# Mutations of an antibody Fv against a Paniceae RNase H type-1 domain-containing protein

The Fv covered a surface of the RNase H type-1 domain-containing protein where a helix lies beside several strands and a loop, exposing aromatic and aliphatic side chains among polar ones. All structures and changes in binding were computed, not measured in the laboratory.

Target: MELRGVRQQHNGFDAKGKNPACDSLVTGKHKAKEQEHSRWEPPKEGCMKINVDGAFDISSGEGGIGVTVRDATGTVQLTAWRYVRSGRDAEEVEAMACKEGLLLTAQWCQQNAILETDCSSMVCMLAKREDLRSHLKFIIDACQEAGDRLQEWKVVHTRRESNGVAHELAQLAKRTKHSAVWFFAAQMCVEQLIARECTLISD

Starting Fv: VH: QVQLQHSGGGLEQPGGSLRISCAASGFTPNVLLTSWVRQAPGKGLQWVSTIGDWPDMIHYADSVRGRFTVSRDTSKNMVYLQMNSLRVEDTALYYCVKFGLYDHFWGQGTLVTVSS VL: DIQMTQSPATLSVSPGETVTLSCRASQSVSRAVAWYRHKAGQAPMILVSGASNRASGAPARFSGSGYGTEFTLTITSLQSEDFAVYYCLQLFSYPYTFGQGTKVEVK

This is the structural model for those sequences.
Amino acid sequence: MELRGVRQQHNGFDAKGKNPACDSLVTGKHKAKEQEHSRWEPPKEGCMKINVDGAFDISSGEGGIGVTVRDATGTVQLTAWRYVRSGRDAEEVEAMACKEGLLLTAQWCQQNAILETDCSSMVCMLAKREDLRSHLKFIIDACQEAGDRLQEWKVVHTRRESNGVAHELAQLAKRTKHSAVWFFAAQMCVEQLIARECTLISD
Amino acid sequence: QVQLQHSGGGLEQPGGSLRISCAASGFTPNVLLTSWVRQAPGKGLQWVSTIGDWPDMIHYADSVRGRFTVSRDTSKNMVYLQMNSLRVEDTALYYCVKFGLYDHFWGQGTLVTVSS
Amino acid sequence: DIQMTQSPATLSVSPGETVTLSCRASQSVSRAVAWYRHKAGQAPMILVSGASNRASGAPARFSGSGYGTEFTLTITSLQSEDFAVYYCLQLFSYPYTFGQGTKVEVK
């Protein structure tokens, strides 16, 4: 039985929100997928996989958010990218990406979901239900609220190379200063990557 | 229960202005694309404008760009269409529409008539 | 701009018949197509989203298919309320564009 993406483990915070100890909170089959050829894998039937990534430019304070939601066949249900005009730091933009991914999925789906992020501190923060005293508290609380609208959800860590679609969308948003949500479609810059991930699933 | 309630509309002269609005209820807040779609008498459906929750998600059909302004008040779940420099060809029944992933929700429409 | 071309323009049929309506996009729109039934005096009713997902309030006699540039709506066993105008819509890119409509009328 999958939990609603919360694990009861509180780890300390710093200004950047890093916490190496949170890597041990990842559950499920995640480690098996990261062996020799880590690549994106579809979720189980009846589940949606939400891939999110945040991009942040420390010199300008600008950023981008990328989101894709795919079903068990690898079929895109939606893609989204959002320009962030002013972010506090990279971790805040990653938290915003998680929030947007959960909100988009909760708004449109009443299904089980797996939220994947390549930010291990986000997995730790989202897996815990303790009171946070970081600058991210309101964003993390908003993630939990959005996730509560789903039947069930969990958050898992993924390798960067298995999160390439969300990464490219985040970079697109930051580079172009543009935001969009596309239903049943993906931006051309990620179409081939999505197709490769779907085709190579059987390999 | 999802509902979209229209208000505003009516008769105006060419060059005049009107504001129409759409109140949403029964939706969870956030991340909805709200559009205006119109149907002129005897014609098909025409997309007019879209506004989303994010700052850069405002788009207009070429025929209304520069004359119409779409806006929202998230605290009241309201979407507005300010129509300036009205033309006779803007005469139509105006619908607000929320395009969801699987379901789409339409208001009943409000009539805007532009005639001299 | 993406043009959506519906065919036929008008279809004369009897109740109980099965019909297929077509919609062609001038360039690929992936699966981002919706179908509506529009009866006079009412708001359009969503029938199909994402090319093939029947909307929750749409009767089971409606089904859609297609990908890329070619899309169809099939109506089995037409009912009296199905004599109406049908529109396809692409939601792939702005400007969002409707087809010109197919009028389904009683023979």
């Amino acid at each position: 039985m999958e939990l609603r993406g919360v694990r009861q483990q509180h780890n300390g915070f710093d200004a950047k929100g890093k916490n190496p100890a949170c890597d041990s909170l990842v559950t499920g089959k995640h480690k098996a997928k990261e062996q020799e050829h880590s690549r994106w894998e579809p979720p189980k039937e009846g589940c949606m996989k939400i891939n999110v990534d945040g991009a942040f430019d420390i010199s300008s304070g600008e950023g981008g958010i990328g989101v894709t939601v795919r079903d068990a066949t690898g079929t895109v249900q939606l893609t989204a990218w959002r320009y962030v005009r002013s972010g506090r730091d990279a971790e805040e933009v990653e938290a915003m990406a998680c929030k947007e991914g959960l909100l988009l999925t909760a708004q449109w789906c009443q299904q089980n979901a797996i939220l994947e992020t390549d930010c291990s501190s986000m997995v730790c923060m989202l897996a815990k239900r303790e009171d946070l005293r970081s600058h991210l508290k309101f964003i993390i609380d908003a993630c939990q609220e959005a996730g509560d609208r789903l039947q069930e959800w969990k958050v898992v860590h993924t390798r960067r190379e298995s999160n390439g679609v969300a990464h490219e969308l985040a970079q697109l948003a930051k580079r172009t200063k543009h935001s969009a949500v596309w239903f049943f479609a993906a931006q051309m810059c990620v179409e081939q990557l999505i197709a490769r991930e779907c085709t190579l699933i059987s390999d | 229960q999802v509902q979209l309630q229209h208000s505003g509309g009516g008769l105006e002269q060419p060059g005049g202005s009107l504001r129409i609005s759409c109140a949403a209820s029964g939706f969870t807040p956030n991340v909805l694309l709200t559009s205006w779609v119109r149907q002129a008498p005897g014609k098909g459906l025409q997309w007019v404008s879209t506004i989303g929750d994010w700052p850069d998600m405002i788009h207009y059909a070429d025929s209304v760009r520069g004359r119409f302004t779409v806006s929202r008040d998230t605290s009241k779940n309201m979407v507005y269409l300010q129509m300036n420099s009205l033309r006779v060809e803007d005469t139509a029944l105006y619908y607000c529409v929320k395009f969801g992933l699987y379901d789409h929700f339409w208001g009943q429409g409000t009539l805007v008539t532009v005639s001299s | 701009d993406i043009q959506m071309t519906q065919s036929p323009a008008t279809l004369s049929v009897s109740p109980g018949e099965t019909v297929t309506l077509s919609c062609r996009a001038s360039q690929s729109v992936s699966r981002a197509v919706a179908w509506y039934r529009h009866k006079a005096g009412q708001a359009p009713m969503i029938l199909v989203s994402g090319a093939s997902n029947r909307a929750s309030g749409a009767p089971a006699r409606f089904s859609g298919s297609g990908y890329g540039t070619e899309f169809t709506l099939t109506i089995t066993s037409l009912q009296s309320e199905d004599f109406a105008v049908y529109y396809c819509l692409q939601l792939f890119s702005y400007p969002y564009t409707f087809g010109q409509g197919t009028k389904v009328e009683v023979k």

Numbering is sequential along each chain. Binder residues are marked VH or VL, and unmarked residues belong to the target. Each mutant was built on and compared with the incumbent, the best design up to that point.

## 1. VH V31Y

VH Val31, in CDR-H1, packed against target Leu103 and Leu104. The mutant was predicted to perform like the incumbent and was not kept. Tyrosine touched the same leucines, suggesting that the ring fitted but added little.

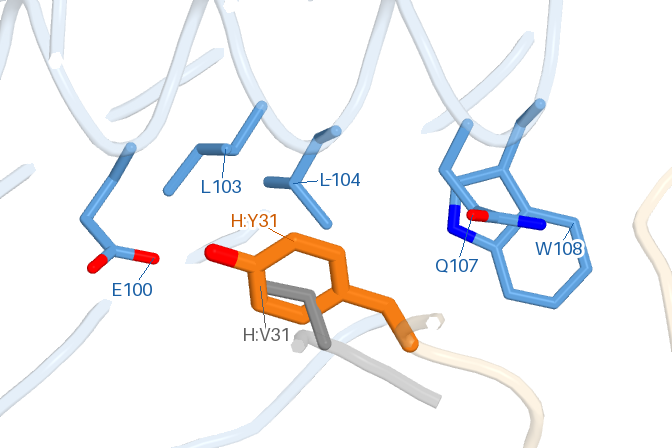
VH V31Y near target Leu103, Leu104 and Gln107, with the old side chain gray, the new one orange and target residues blue. Here and below, any dashes link polar atoms that lie close in one sampled model; only those that persist from model to model count as bonds in the text.

## 2. VH L33F+G100L + VL G50V

VH Leu33 rested on target Phe183, VH Gly100 grazed Trp108 and Phe183, and VL Gly50 grazed Phe184. Predicted affinity came out far behind the incumbent's. In a shifted pose, VH Phe33 added Leu104 and Val181, and VL Val50 packed on Phe184, but VH Leu100 made only glancing contact and VH Tyr102 lost Gln77 and Phe184. The combined bulk may have displaced CDR-H3.

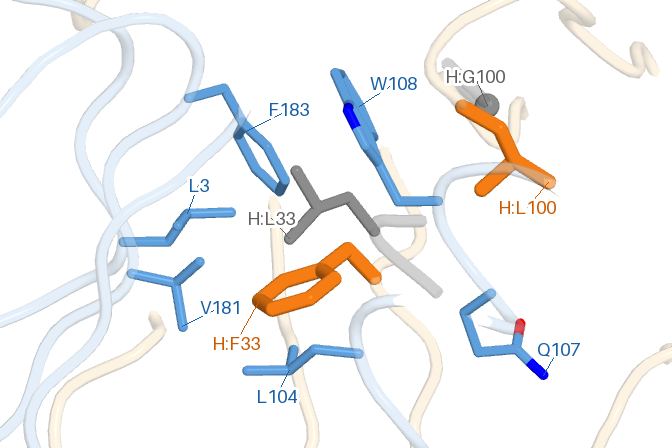
VH L33F+G100L near target Leu104, Trp108 and Phe183, with the old binder overlaid on the new pose.

## 3. VH D56S

VH Asp56, in CDR-H2, lay at the fringe of target Lys177, His178 and Ser179. The computed verdict was much worse binding, and no reliable pose emerged. Such light contacts explain little, although the carboxylate may have attracted Lys177 or supported its own loop.

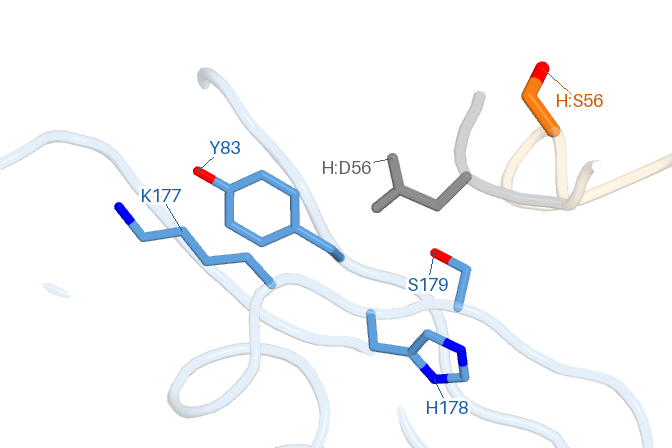
VH D56S near target Lys177, His178 and Ser179, overlaid on the earlier pose.

## 4. VH P29I+L101I + VL R31E

VH Pro29 brushed target Arg149, and VL Arg31 brushed Thr75 and Phe184. VH Leu101 packed among Gln77, Trp108, Phe183 and Phe184. In the modelled complex, the mutant bound far less favorably and could not be placed with confidence. Proline removal, altered branching and charge reversal were all possible causes.

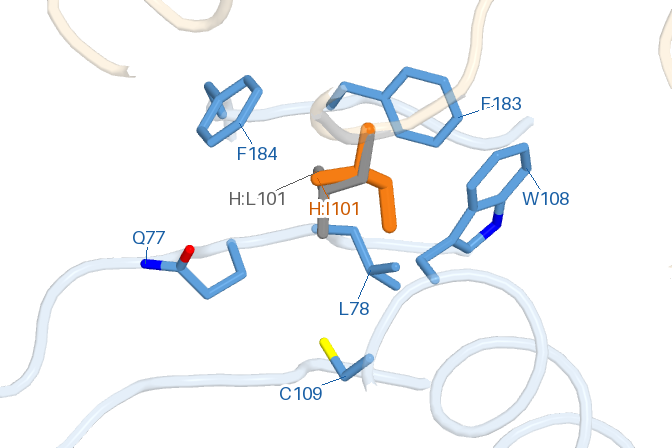
VH L101I near target Gln77, Trp108, Phe183 and Phe184, overlaid on the earlier pose.

## 5. VL F92W

VL Phe92, in CDR-L3, lay against target Trp182 and Ala185. The predicted interface was much less stable after the mutation. No dependable pose was found, perhaps because the indole was too large for a site that accommodated a phenyl ring.

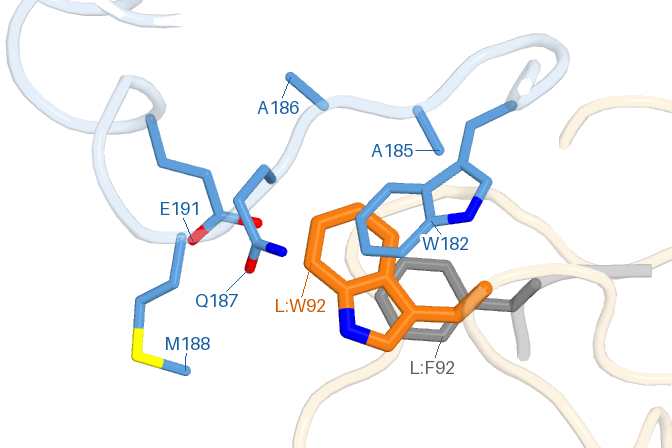
VL F92W near target Trp182 and Ala185.

## 6. VH N30R + VL R31K+N53D

All were peripheral residues: VH Asn30 skimmed target Leu103 and Gln107, VL Arg31 skimmed Thr75 and Phe184, and VL Asn53 skimmed Phe184. The mutations were expected to make the Fv far less sticky, and its placement became uncertain. An arginine near target Arg149 might have been repelled, but the contacts singled out no cause.

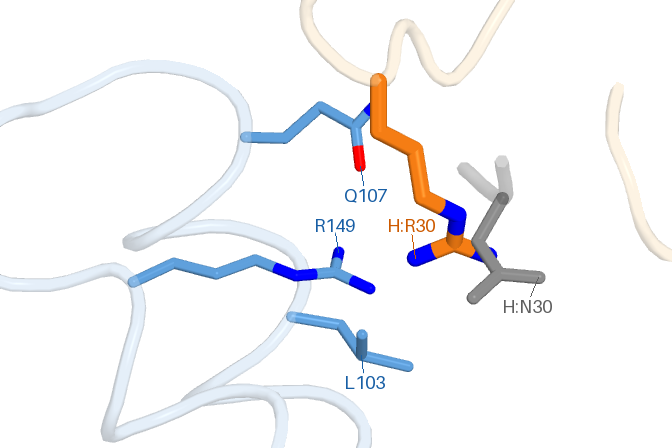
VH N30R near target Leu103, Gln107 and Arg149, overlaid on the earlier pose.

## 7. VL G50S

VL Gly50, in CDR-L2, made only faint contact with target Phe184. The Fv bearing serine was predicted to underperform the incumbent by a wide margin. It adopted a different pose, with VL Ser50 against Thr75. Together with the earlier valine mutant, this suggested that the original arrangement left little room for a side chain.

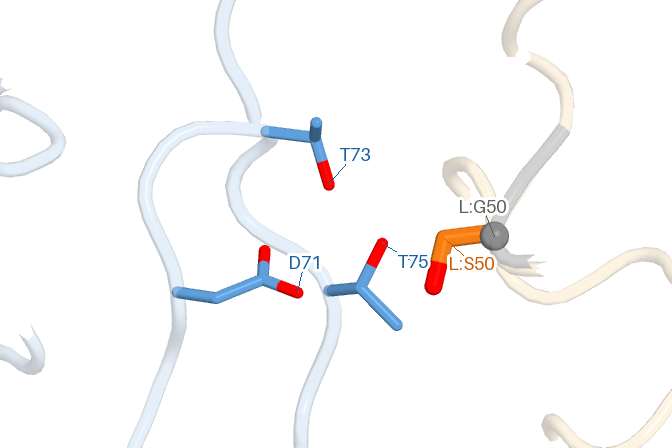
VL G50S near target Asp71, Thr73 and Thr75, with the old binder overlaid on the new pose.

## 8. VH Y102R

VH Tyr102, in CDR-H3, hydrogen-bonded to target Gln77 and packed on Phe184. Computed affinity fell far behind that of the incumbent, with no trustworthy pose. Arginine can donate hydrogen bonds, but its flexible, charged side chain probably could not replace the ring against Phe184.

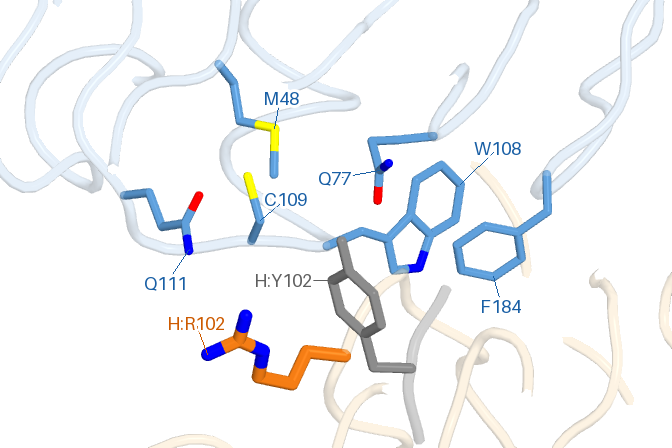
VH Y102R near target Gln77 and Phe184.

## 9. VH F99Y

VH Phe99, near the base of CDR-H3, only just reached target Phe183. The prediction was better binding, and the mutant became the incumbent. The pose shifted, leaving VH Tyr99 in light contact with Trp108. Direct contact hardly explained the gain, so the hydroxyl may have acted by reseating the loop.

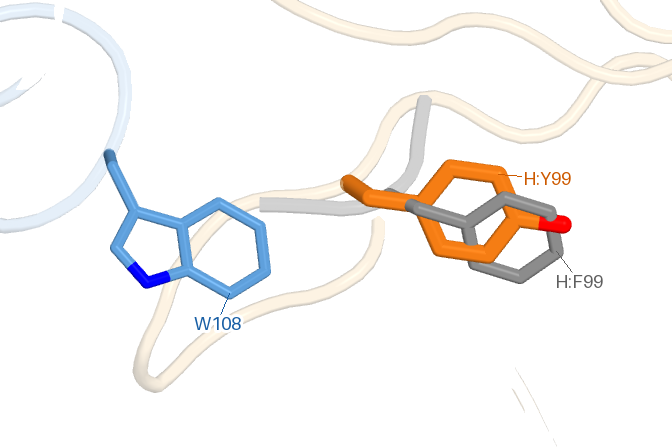
VH F99Y near target Trp108, with the old binder overlaid on the new pose.

## 10. VH N30D+V31Y+L101M

In the new incumbent, VH Asn30 grazed target Gln107 and VH Val31 had no persistent contact. VH Leu101 packed on Trp108, Cys109 and Phe184 and shared a backbone hydrogen bond with Trp108. Modelled binding was far less favorable for the mutant.

As the pose shifted, VH Asp30 packed on Gln107, VH Tyr31 brushed Trp108, and VH Met101 added Gln77 but lacked the backbone bond. VH Trp54 also left Trp81. These losses may have outweighed the gains, though no single mutation could be blamed.

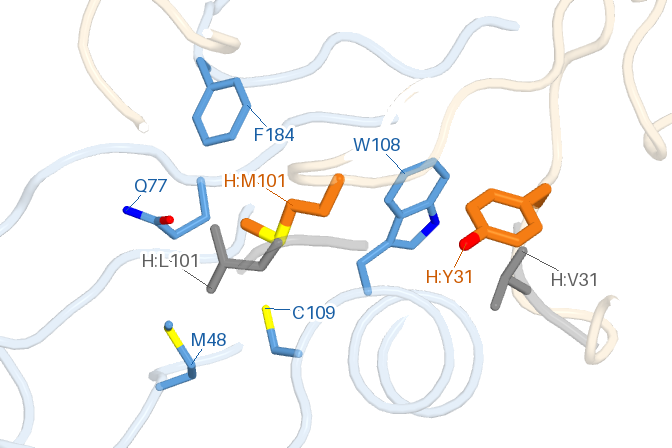
VH V31Y+L101M near target Gln77, Trp108, Cys109 and Phe184.

## 11. VH L33F

VH Leu33, in CDR-H1, sat against target Phe183. The computed interface was much less stable with phenylalanine. The ring still packed on Phe183, but the pose moved, suggesting that the extra volume was poorly accommodated among these neighbors.

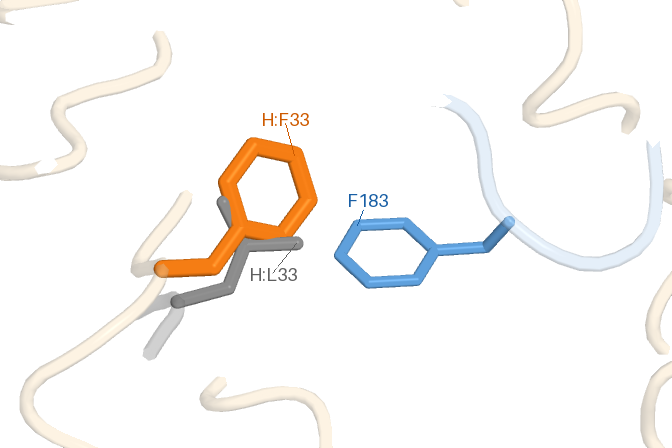
VH L33F near target Phe183.

## 12. VH V31Y+L33F+G100Q

VH Val31 had no lasting target contact, VH Leu33 packed on Phe183, and VH Gly100 skimmed Trp108. Together, the mutations rendered the Fv stickier in the prediction, and all were carried forward.

VH Phe33 stayed on Phe183, VH Tyr31 grazed Gln107, and VH Gln100 lightly touched Gln107, Trp108 and Gln110. In the shifted pose, VH Trp54 gave up Ser179 but hydrogen-bonded to the Ala180 backbone, while VH Pro55 settled on Arg82 and Ser179. Because L33F alone had been harmful, the gain probably depended on the combination, perhaps through better seating of CDR-H2.

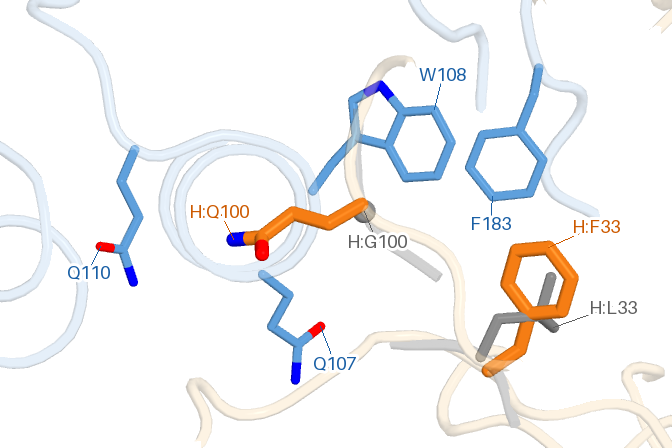
VH L33F+G100Q near target Gln107, Trp108, Gln110 and Phe183.

## 13. VH L32Q

VH Leu32, in CDR-H1, nestled among target Leu104, Gln107 and Phe183. The mutant was predicted to fall far short of the incumbent. Glutamine kept only a slight touch on Gln107, while VH Trp54 lost its bond to Ala180 and VH Pro55 left Ser179. A polar amide presumably suited this largely hydrophobic patch poorly.

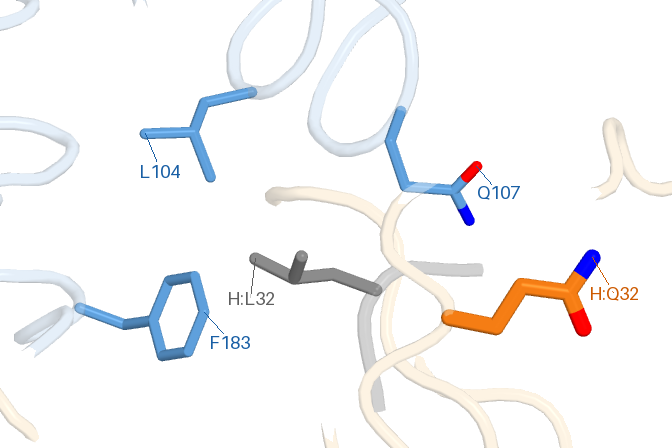
VH L32Q near target Leu104, Gln107 and Phe183.

## 14. VH Y99L

VH Tyr99 made only marginal contact with target Trp108. With leucine, expected affinity came out far behind. That contact persisted, but the pose shifted, parting VH Trp54 from Ala180 and VH Pro55 from Ser179. Since tyrosine had also surpassed phenylalanine, both ring and hydroxyl may have helped to orient the Fv.

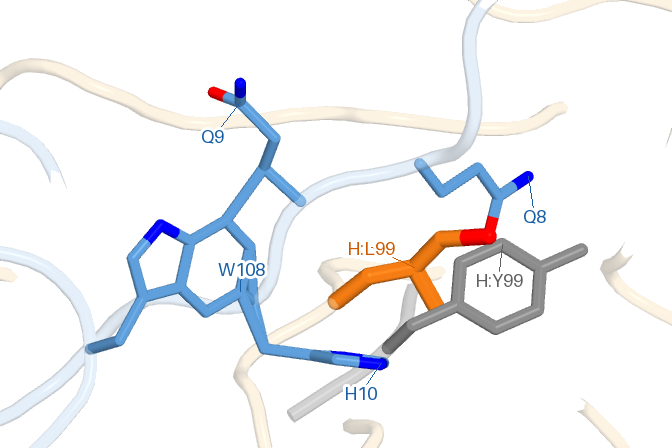
VH Y99L near target Gln8, Gln9, His10 and Trp108.

## 15. VH L32K

VH Leu32 remained packed against target Leu104, Gln107 and Phe183. The computed call for lysine was much worse, with no convincing pose. As with glutamine, the likely cost was burying a polar group, now a charged one, against nonpolar surface.

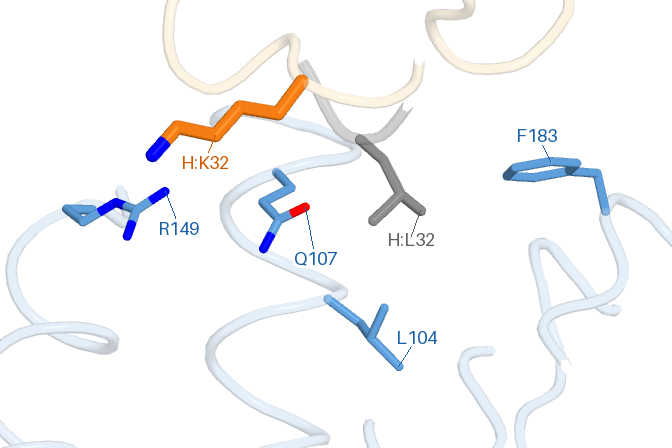
VH L32K near target Leu104, Gln107, Arg149 and Phe183.

## 16. VH L101M

VH Leu101 packed on target Trp108 and Cys109 and formed a backbone hydrogen bond with Trp108. The mutant bound more favorably in the modelled complex and became the incumbent. Methionine preserved these interactions and also reached Met48 and Gln111, probably because it is longer and unbranched. Unlike in mutant 10, where it had different companions, the backbone bond survived.

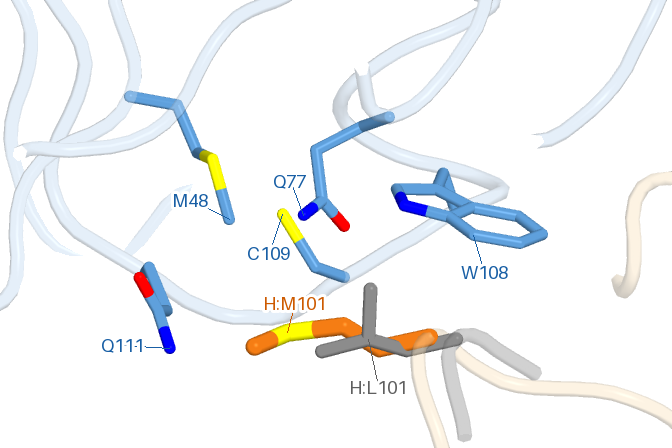
VH L101M near target Met48, Trp108, Cys109 and Gln111.

## 17. VH Y31A+Y102W + VL G50D

VH Tyr31 brushed target Gln107, and VL Gly50 brushed Phe184. VH Tyr102 hydrogen-bonded to Gln77 and packed on both Gln77 and Phe184. The predicted interface was far less stable, and no pose was reliable. Losing the VH Tyr102 hydroxyl or placing a carboxylate at VL position 50 would fit earlier results, but neither was isolated here.

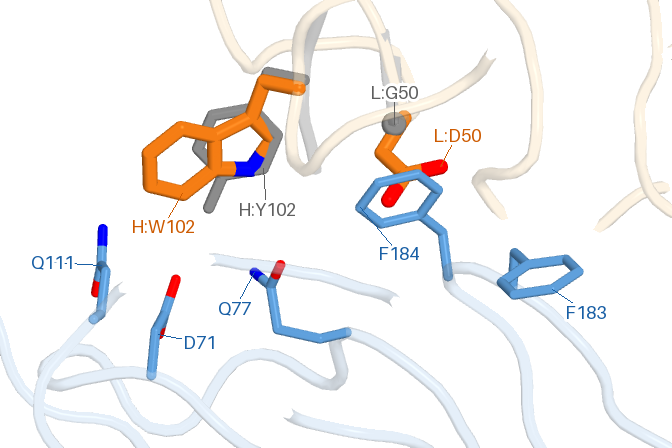
VH Y102W + VL G50D near target Asp71, Gln77 and Phe184, overlaid on the earlier pose.

## The resulting design and what the target favors

Mutant 16 was the best overall, carrying VH V31Y+L33F+F99Y+G100Q+L101M with VL unchanged. Its interface was confidently modelled, and its predicted binding was far better than that of the starting Fv.

Final Fv: VH: QVQLQHSGGGLEQPGGSLRISCAASGFTPNYLFTSWVRQAPGKGLQWVSTIGDWPDMIHYADSVRGRFTVSRDTSKNMVYLQMNSLRVEDTALYYCVKYQMYDHFWGQGTLVTVSS VL: DIQMTQSPATLSVSPGETVTLSCRASQSVSRAVAWYRHKAGQAPMILVSGASNRASGAPARFSGSGYGTEFTLTITSLQSEDFAVYYCLQLFSYPYTFGQGTKVEVK

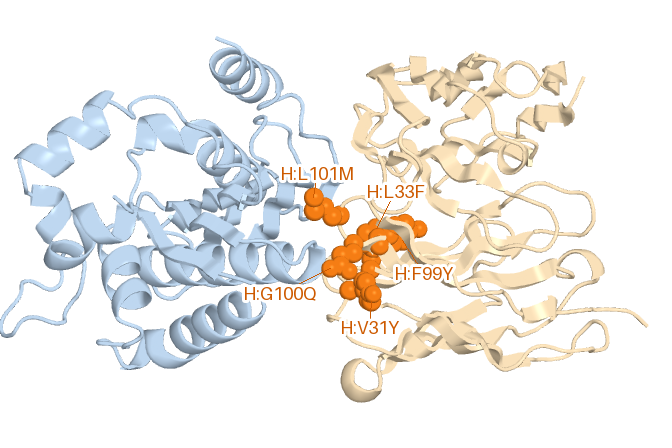
The final complex, with the target pale blue, the Fv pale orange and side chains that differ from the start as orange spheres.

The predictions favored hydrophobic coverage of target Leu104 and Phe183, with leucine at VH 32 and, given suitable neighbors, phenylalanine at VH 33. At VH 101 they favored a long, flexible, nonpolar side chain reaching Met48 and Gln111 while the backbone stayed bonded to Trp108. Tyrosine was preferred at VH 102, against Gln77 and Phe184, and at VH 99, apparently for positioning. Phenylalanine suited VL 92, against Trp182 and Ala185.

Other contacts in the final model were never tested by mutation. VH Trp54 packed broadly and hydrogen-bonded to the backbones of Trp81 and Ala180, flanked by VH Pro55 and VH Met57. VH Asp53 bonded to Gln107, and VL Ser30 and VL Arg31 to the Phe184 backbone, the latter through its own main chain.

The predictions argued against polar or charged residues at VH 32, leucine at VH 99, arginine at VH 102 and tryptophan at VL 92. They also favored keeping VH Asp56 and VL Gly50, showing that a residue with little direct contact was not necessarily free to vary.